Designing an antibody against acyl carrier protein

The target is a bacterial acyl carrier protein: MSDMIERLKKVVMAELGVSEDKIVMEASFRDDLGADSRKIFDLIMAVEDEFGIEVPDEDAVMIVTVGDAADYLKKRQV

The starting antibody Fv, with its heavy chain (HC) and light chain (LC) each numbered sequentially, is: VH: QVQLQQSAAELARPGASVKMSCKASGYTFTSHAMHWVKQRPGQGLEWIGYIRPKRGNTEYNQNFKDKTTLTADKSSSTAYMQLNSLTSEDSAVYYCARLAKGSDDNYWGQGTLVTVSA VL: DIVLTQSPASLAVSLGQRATISCRASESITLMGLSFLNWFQQTPGQPPKLLIYGASNLASGVPARFSGSGSGTDFSLNIHPMEEDDTAMYFCQQSLGRRYTFGGGTKLEIK

Modelled complex:
Amino acid sequence: MSDMIERLKKVVMAELGVSEDKIVMEASFRDDLGADSRKIFDLIMAVEDEFGIEVPDEDAVMIVTVGDAADYLKKRQV
Amino acid sequence: QVQLQQSAAELARPGASVKMSCKASGYTFTSHAMHWVKQRPGQGLEWIGYIRPKRGNTEYNQNFKDKTTLTADKSSSTAYMQLNSLTSEDSAVYYCARLAKGSDDNYWGQGTLVTVSA
Amino acid sequence: DIVLTQSPASLAVSLGQRATISCRASESITLMGLSFLNWFQQTPGQPPKLLIYGASNLASGVPARFSGSGSGTDFSLNIHPMEEDDTAMYFCQQSLGRRYTFGGGTKLEIK
């Protein structure tokens, strides 16, 4: 859990150029972290590469917050 | 600035193989898929497939699955496409491209002309 | 795989008039209001150039006389007013999932 969250935060920092203190579970990628449509799909790709998973577009469009991404990753690794 | 520089035109005989390159610069090569697209003279665009350089995983159009092999060299930021068992139907321009799903972040190489003649 | 059918295959439009190009997908390419449909322009000897992404979003540097609309399976590219520089091939392209496809293309020229 904490290792997965830390890895997720690193990916978000790298892709969105935001400081770690802004990456809280309730933060919206679009509204709070400045991810436009370009950055959203690039972020999903970076998450796929980091965690070795494939995220179908149907699932990707449902991921709005950092917490949503963390929950998704938890479900995929169980 | 993002640039995709493709290798020179190829002249080949039927039955041979060719391997072309696409050198990327101006971005982190391993962060984006590299797509390949075929265009025969006076014809439309056909999506061939992509490679994700970080892990080397690929996806192919079914029509090209037995015809093509996509590879990438992370150390040189270069993607490769090999065409096998060439026929006249393979005479085309082949583009490498970085294609985005939800943005205008779209970059194309200049194309590599392959001519297959007896 | 998702088949994209463009119509017409060829279109001639007078200067200053409206050109409309249709693209129909064999299954829906819209998820939660997001459409995975792009439009490209290609002039001879050049790589394709992105005009519209996400069905209706104008790409950077593209003139406002280009517009896109549609959702689900039916999409349109509109050019109004038609200008000489708009003579080109036009392709729709879908990016839903892992396997992309292009429409067959539409040749647009001045009448």

All structures and binding effects here are computed estimates, untested by experiment.

What does HC H32Y + LC M32Q do? It gives a better predicted binder. HC His32 only grazes the target's Asp42 and Met45, whereas the larger tyrosine ring rests against Met45. LC Gln32 keeps methionine's contacts with the target's Val61 and Met62, and HC Arg55 now reaches the target's Gly52. Either mutation could be responsible, and both enter the current lead.

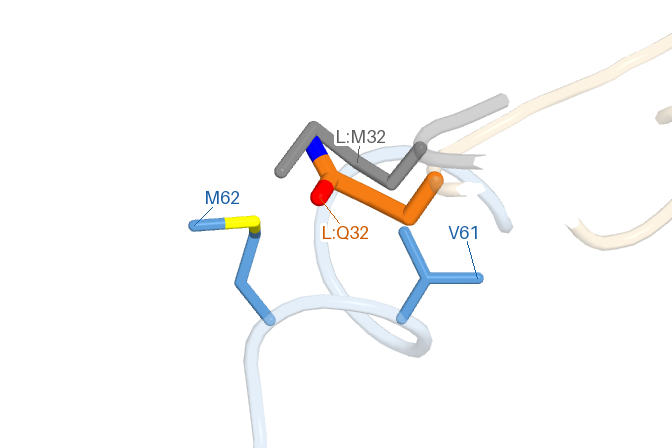
LC M32Q beside the target's Val61 and Met62, with the old side chain gray, the new one orange and target residues blue. In every panel, a dashed line is a polar contact in that particular model; the text goes by what most predictions agree on, which may be fewer bonds.

How does HC A33Y + N57T + G102F compare? This mutant is a poorer predicted binder. HC Tyr33 lies against the target's Met45, and HC Phe102 covers its Ser37 and Phe41, replacing glycine's backbone hydrogen bond to Ser37. HC Thr57, like asparagine, hardly reaches the target's Glu54. The contacts do not readily explain the decline.

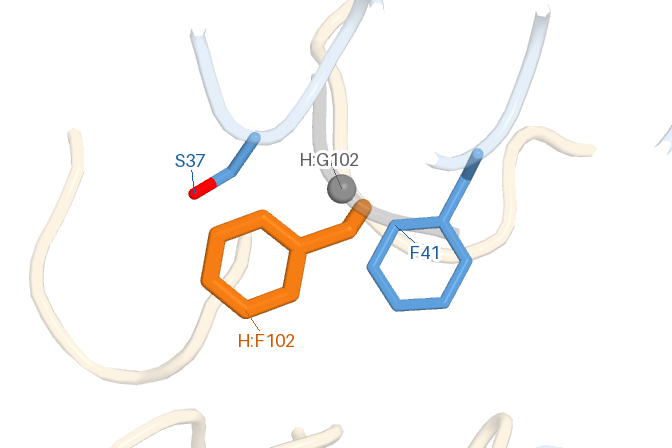
HC G102F with the target's Ser37 and Phe41.

What about HC Y32Q + R52Y + LC G97D? Predicted binding is far poorer, and the model cannot place the antibody reliably. In the current lead, HC Arg52 contacts the target's Met45, hydrogen-bonds to its backbone and forms salt bridges with Glu48 and Asp49. Tyrosine cannot supply that charge, a plausible cause, though the other mutations may contribute.

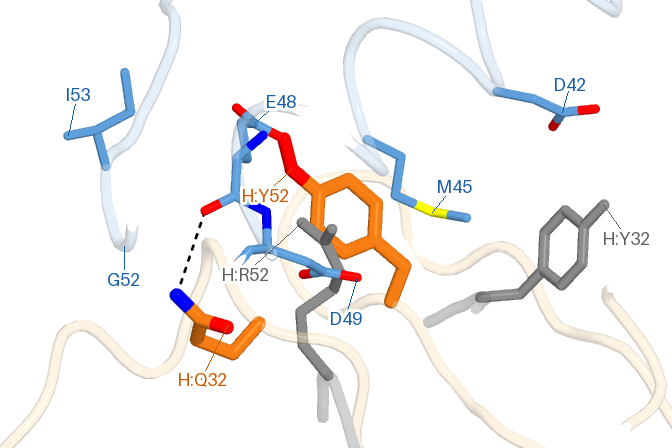
HC R52Y and Y32Q with the target's Asp42, Met45, Glu48, Asp49, Gly52 and Ile53.

Where does HC Y32R + R52N lead? To a poorer predicted binder. HC Arg32 trades tyrosine's Met45 contact for a salt bridge with the target's Glu15, while HC Asn52 manages only a hydrogen bond to the target's Asp49. The new ion pair apparently cannot repay those losses.

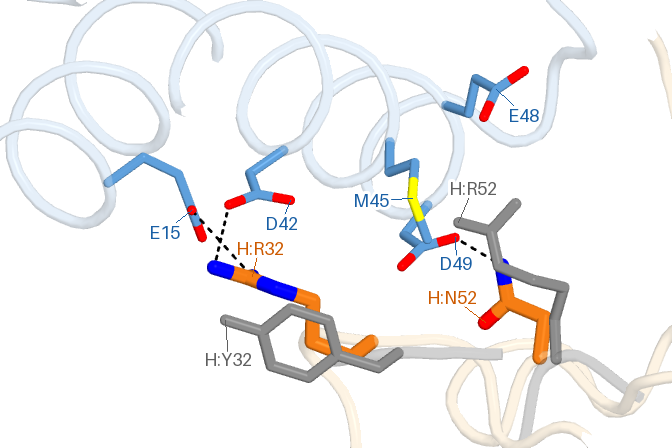
HC R52N and Y32R with the target's Glu15, Asp42, Met45, Glu48 and Asp49.

How does HC R52Y + S103D + LC L31K fare? It is a much poorer predicted binder, with no dependable pose. HC Arg52 is removed again, HC Ser103 beside the target's Arg38 turns acidic, and a charge replaces LC Leu31, which lies against the target's Asp57, Glu58 and Val61. Their effects cannot be separated.

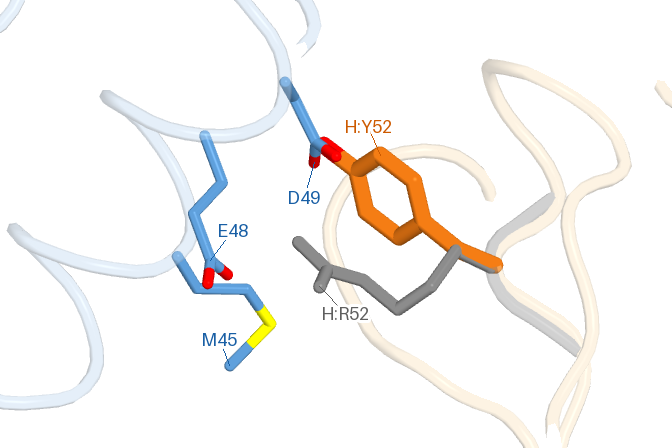
HC R52Y, laid onto the current lead's pose, with the target's Met45, Glu48 and Asp49.

What happens with HC D104S + D105R + LC L34G? The mutant is a far poorer predicted binder, and its placement is uncertain. HC Asp104 has no stable target contact, but HC Asp105 pairs with the target's Arg38, which should repel an arginine. Glycine also removes the side chain that LC Leu34 sets against the target's Phe41.

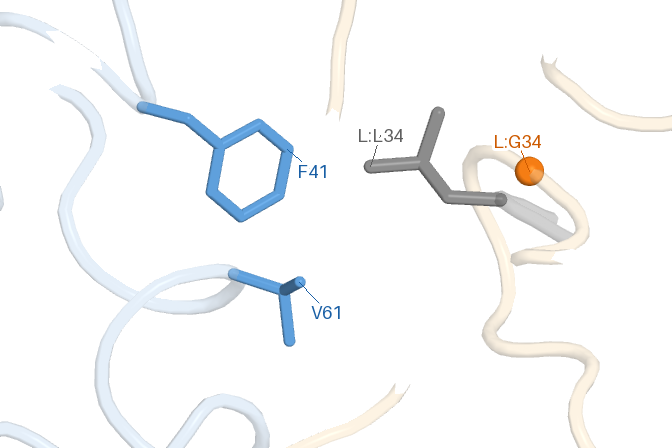
LC L34G, laid onto the current lead's pose, with the target's Phe41 and Val61.

And LC Q32I + G97R + R98H? Again the prediction is for a much poorer binder with no clear pose. LC Gly97 hydrogen-bonds through its backbone to the target's Asp57, and LC Arg98 pairs with the target's Glu54. Histidine is shorter and mostly neutral, so it probably gives up that salt bridge. Isoleucine's effect near the target's Val61 and Met62 is unknown.

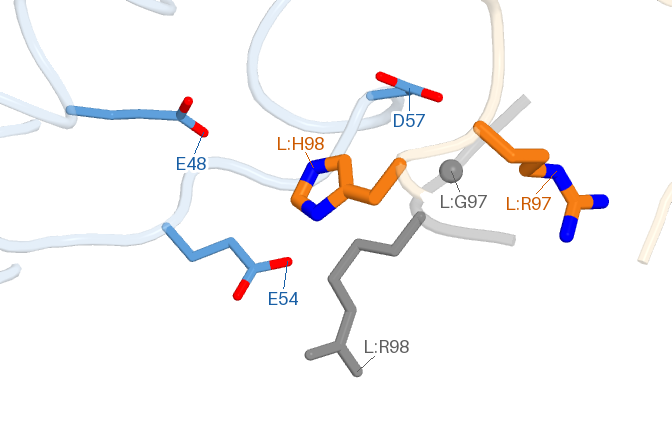
LC R98H and G97R with the target's Glu48, Glu54 and Asp57.

What comes of HC G102P + D104W + LC L31N? A far poorer predicted binder, with no trustworthy complex. Proline restricts the HC backbone where it hydrogen-bonds to the target's Ser37, and tryptophan adds bulk to the same loop. Polar asparagine may also suit the target's Val61 less than LC Leu31 does.

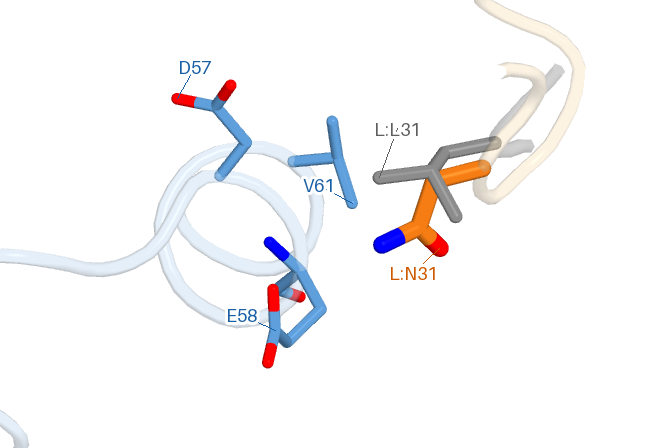
LC L31N with the target's Asp57, Glu58 and Val61.

How does HC Y32Q + R52K + LC L31K perform? It is a far poorer predicted binder that the model cannot position confidently. Lysine keeps the charge of HC Arg52 but lacks the broad guanidinium group that can engage several partners. That may matter, although the mutant also replaces HC Tyr32 at the target's Met45 and LC Leu31 at its Val61.

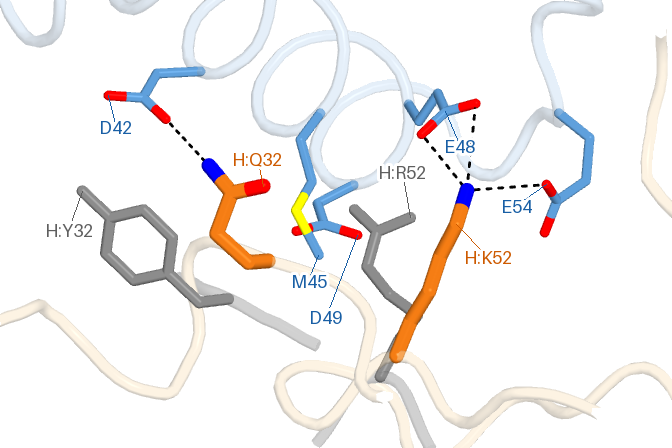
HC R52K and Y32Q with the target's Asp42, Met45, Glu48, Asp49 and Glu54.

What does HC A33Y + L99E + G102F bring? A far better predicted binder, which becomes the current lead. HC Tyr33 rests on the target's Met45 and hydrogen-bonds to Glu48, which HC Arg52 releases. HC Phe102 covers the target's Ser37 and Phe41, and HC Asn57 gains a hydrogen bond to its Glu54. HC Asp105 also no longer sits near the target's like-charged Asp42.

Both aromatic residues appeared in the earlier, poorer mutant with HC N57T, so the difference lies in keeping HC Asn57, adding HC Glu99, or both. The glutamate only brushes the target's Met45, so any benefit from it may be indirect.

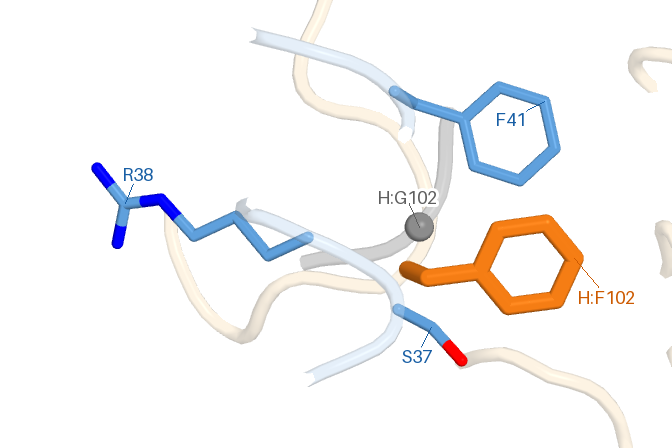
HC G102F with the target's Ser37, Arg38 and Phe41.

What is the effect of HC Y32Q + Y33R + LC G97D? This is a better predicted binder, and it takes over as the current lead. HC Gln32 exchanges the Met45 contact for a hydrogen bond to the target's Asp42. HC Arg33 still lies along Met45 but now forms a salt bridge with the target's Glu48. LC Asp97 keeps the backbone hydrogen bond to the target's Asp57 and adds one to that residue's backbone, despite their like charges. LC Arg98 now pairs with Asp57, perhaps easing the repulsion, and bonds to the target's Val55 backbone.

HC Y32Q and LC G97D fared badly alongside HC R52Y, which adds to the suspicion about losing that arginine, though the background has changed too.

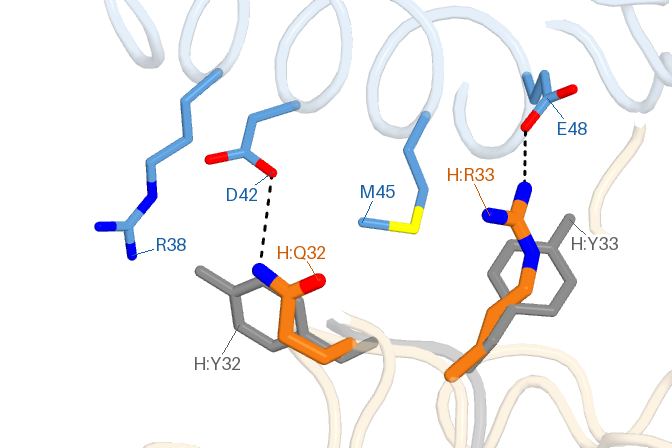
HC Y33R and Y32Q with the target's Arg38, Asp42, Met45 and Glu48.

Where does HC Y50K + K101D + LC L31Y land? It is a much poorer predicted binder with an unresolved pose. HC Tyr50 has only a faint contact with the target's Glu54 to lose. HC Lys101, however, lies against the target's Phe41, where a short acid seems ill suited, and tyrosine may crowd the site of LC Leu31.

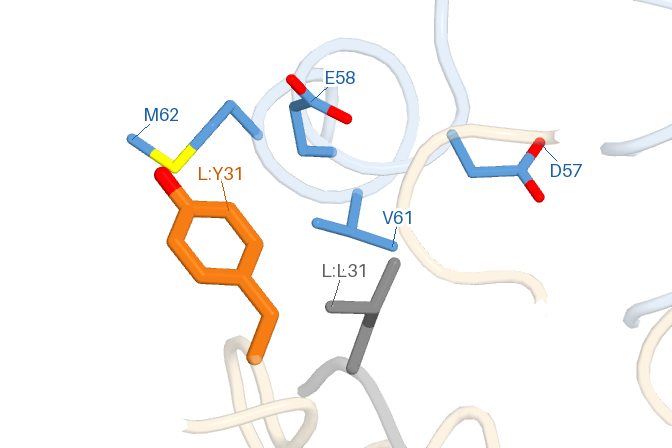
LC L31Y with the target's Asp57, Glu58, Val61 and Met62.

How about HC R55L + LC F36Y + D97Y? The result is a far poorer predicted binder, without a credible pose. Leucine cannot keep HC Arg55's salt bridge to the target's Glu54. The two LC tyrosines add a hydroxyl near the target's Phe41 and a ring beside its Asp57, where space may be limited.

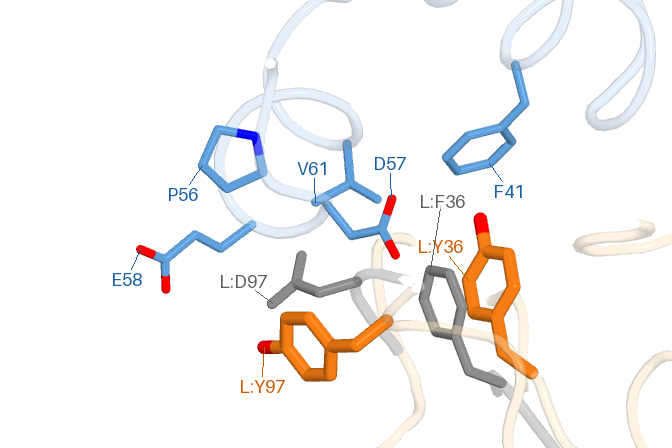
LC D97Y and F36Y, laid onto the current lead's pose, with the target's Phe41, Pro56, Asp57, Glu58 and Val61.

What follows from HC S31R + D105S + LC D97S? The mutant is a far poorer predicted binder. HC Arg31 reaches the target's Glu15, but HC Ser105 loses the salt bridge to its Arg38, and LC Ser97 loses both hydrogen bonds to its Asp57. Those links seem to matter more than the new one.

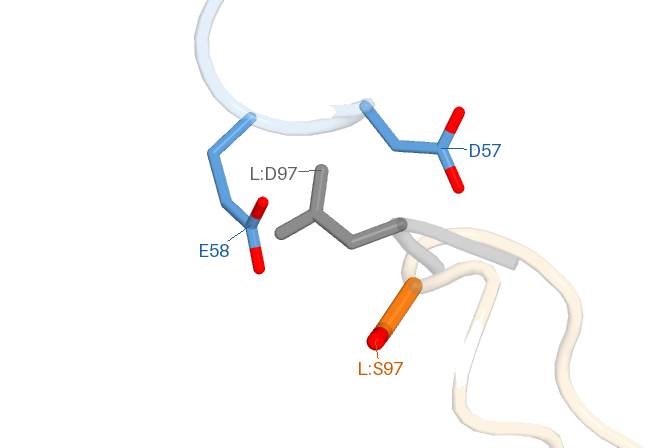
LC D97S with the target's Asp57 and Glu58, the old binder laid onto the new pose.

What do we get from HC D105L + LC L31V + L34I? Another much poorer predicted binder, with no settled placement. Leucine cannot pair with the target's Arg38. The LC mutations stay hydrophobic but branch closer to the backbone, which could spoil the fit against the target's Val61 and Phe41.

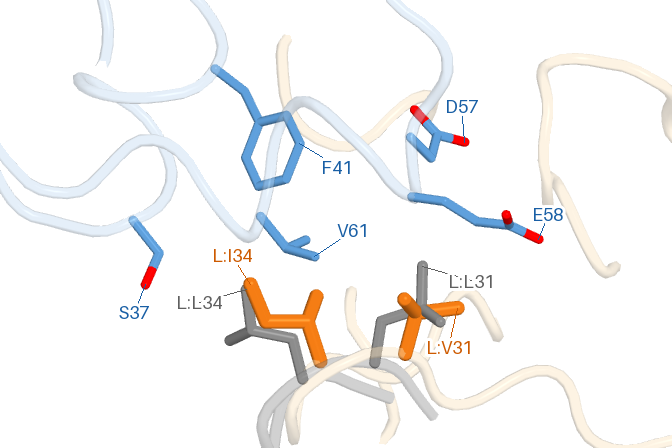
LC L31V and L34I with the target's Ser37, Phe41, Asp57, Glu58 and Val61.

How does HC N57R + K101R + D105K turn out? Its predicted binding is far poorer and its pose doubtful. Although the target is acidic overall, HC Lys105 would face its positive Arg38. The arginines also alter the contacts of HC Asn57 with the target's Glu54 and HC Lys101 with its Phe41.

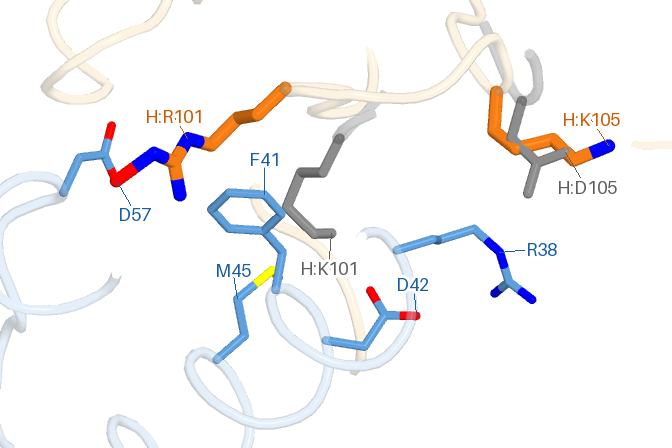
HC K101R and D105K with the target's Arg38, Phe41, Asp42, Met45 and Asp57.

What does HC N57S + F102G + D105L yield? It is a far poorer predicted binder. HC Ser57 loses the hydrogen bond to the target's Glu54, HC Gly102 uncovers its Ser37 and Phe41, and HC Leu105 abandons its Arg38. HC Arg52 regains the target's Glu48, apparently too little compensation.

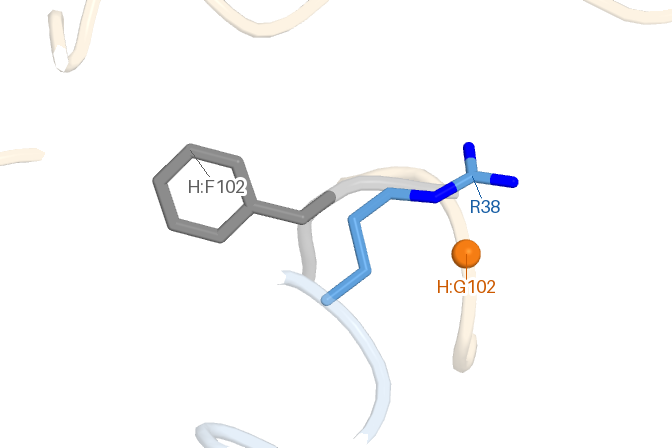
HC F102G with the target's Arg38, the old binder laid onto the new pose.

The best design carries HC H32Q + A33R + L99E + G102F + LC M32Q + G97D. It is a far better predicted binder than the start, with a confidently modeled interface: VH: QVQLQQSAAELARPGASVKMSCKASGYTFTSQRMHWVKQRPGQGLEWIGYIRPKRGNTEYNQNFKDKTTLTADKSSSTAYMQLNSLTSEDSAVYYCAREAKFSDDNYWGQGTLVTVSA VL: DIVLTQSPASLAVSLGQRATISCRASESITLQGLSFLNWFQQTPGQPPKLLIYGASNLASGVPARFSGSGSGTDFSLNIHPMEEDDTAMYFCQQSLDRRYTFGGGTKLEIK

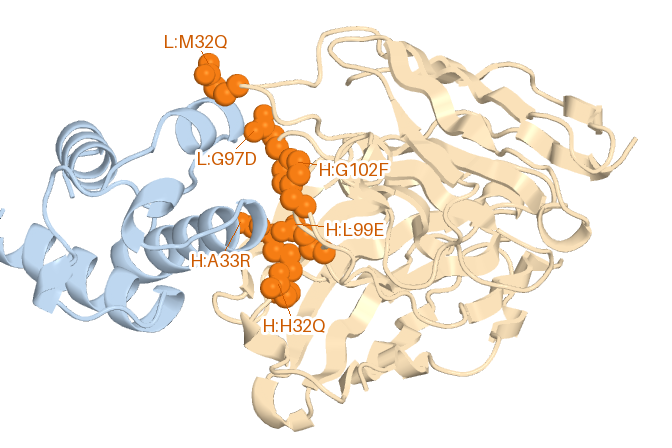
The final complex, with the target pale blue, the binder pale orange and side chains that differ from the start as orange spheres.

So what does this target want? Because the mutations came in groups, each preference is an inference. The predictions favor arginines at HC 33 and 52, whose long side chains lie along the target's Met45 and pair with Glu48 and Asp49. HC Arg55 and Asn57 hold the target's Glu54, and HC Gln32 bonds to its Asp42. Opposite the target's Arg38 they favor an acid, HC Asp105, and they keep HC Glu99 despite its unclear role.

Around the target's Phe41, the predictions favor nonpolar packing from HC Phe102, the stem of HC Lys101, and LC Leu34 and Phe36. LC Leu31 and Gln32 cover the target's Val61, while LC Asp97 and Arg98 hold its Asp57 with hydrogen bonds and a salt bridge.

Avoid replacing HC Arg52, HC Asp105 or LC Leu31, since every mutant that does so is a poorer predicted binder. Reaching for the target's Glu15 at the expense of central contacts is also disfavored, as is adding positive charge near its Arg38.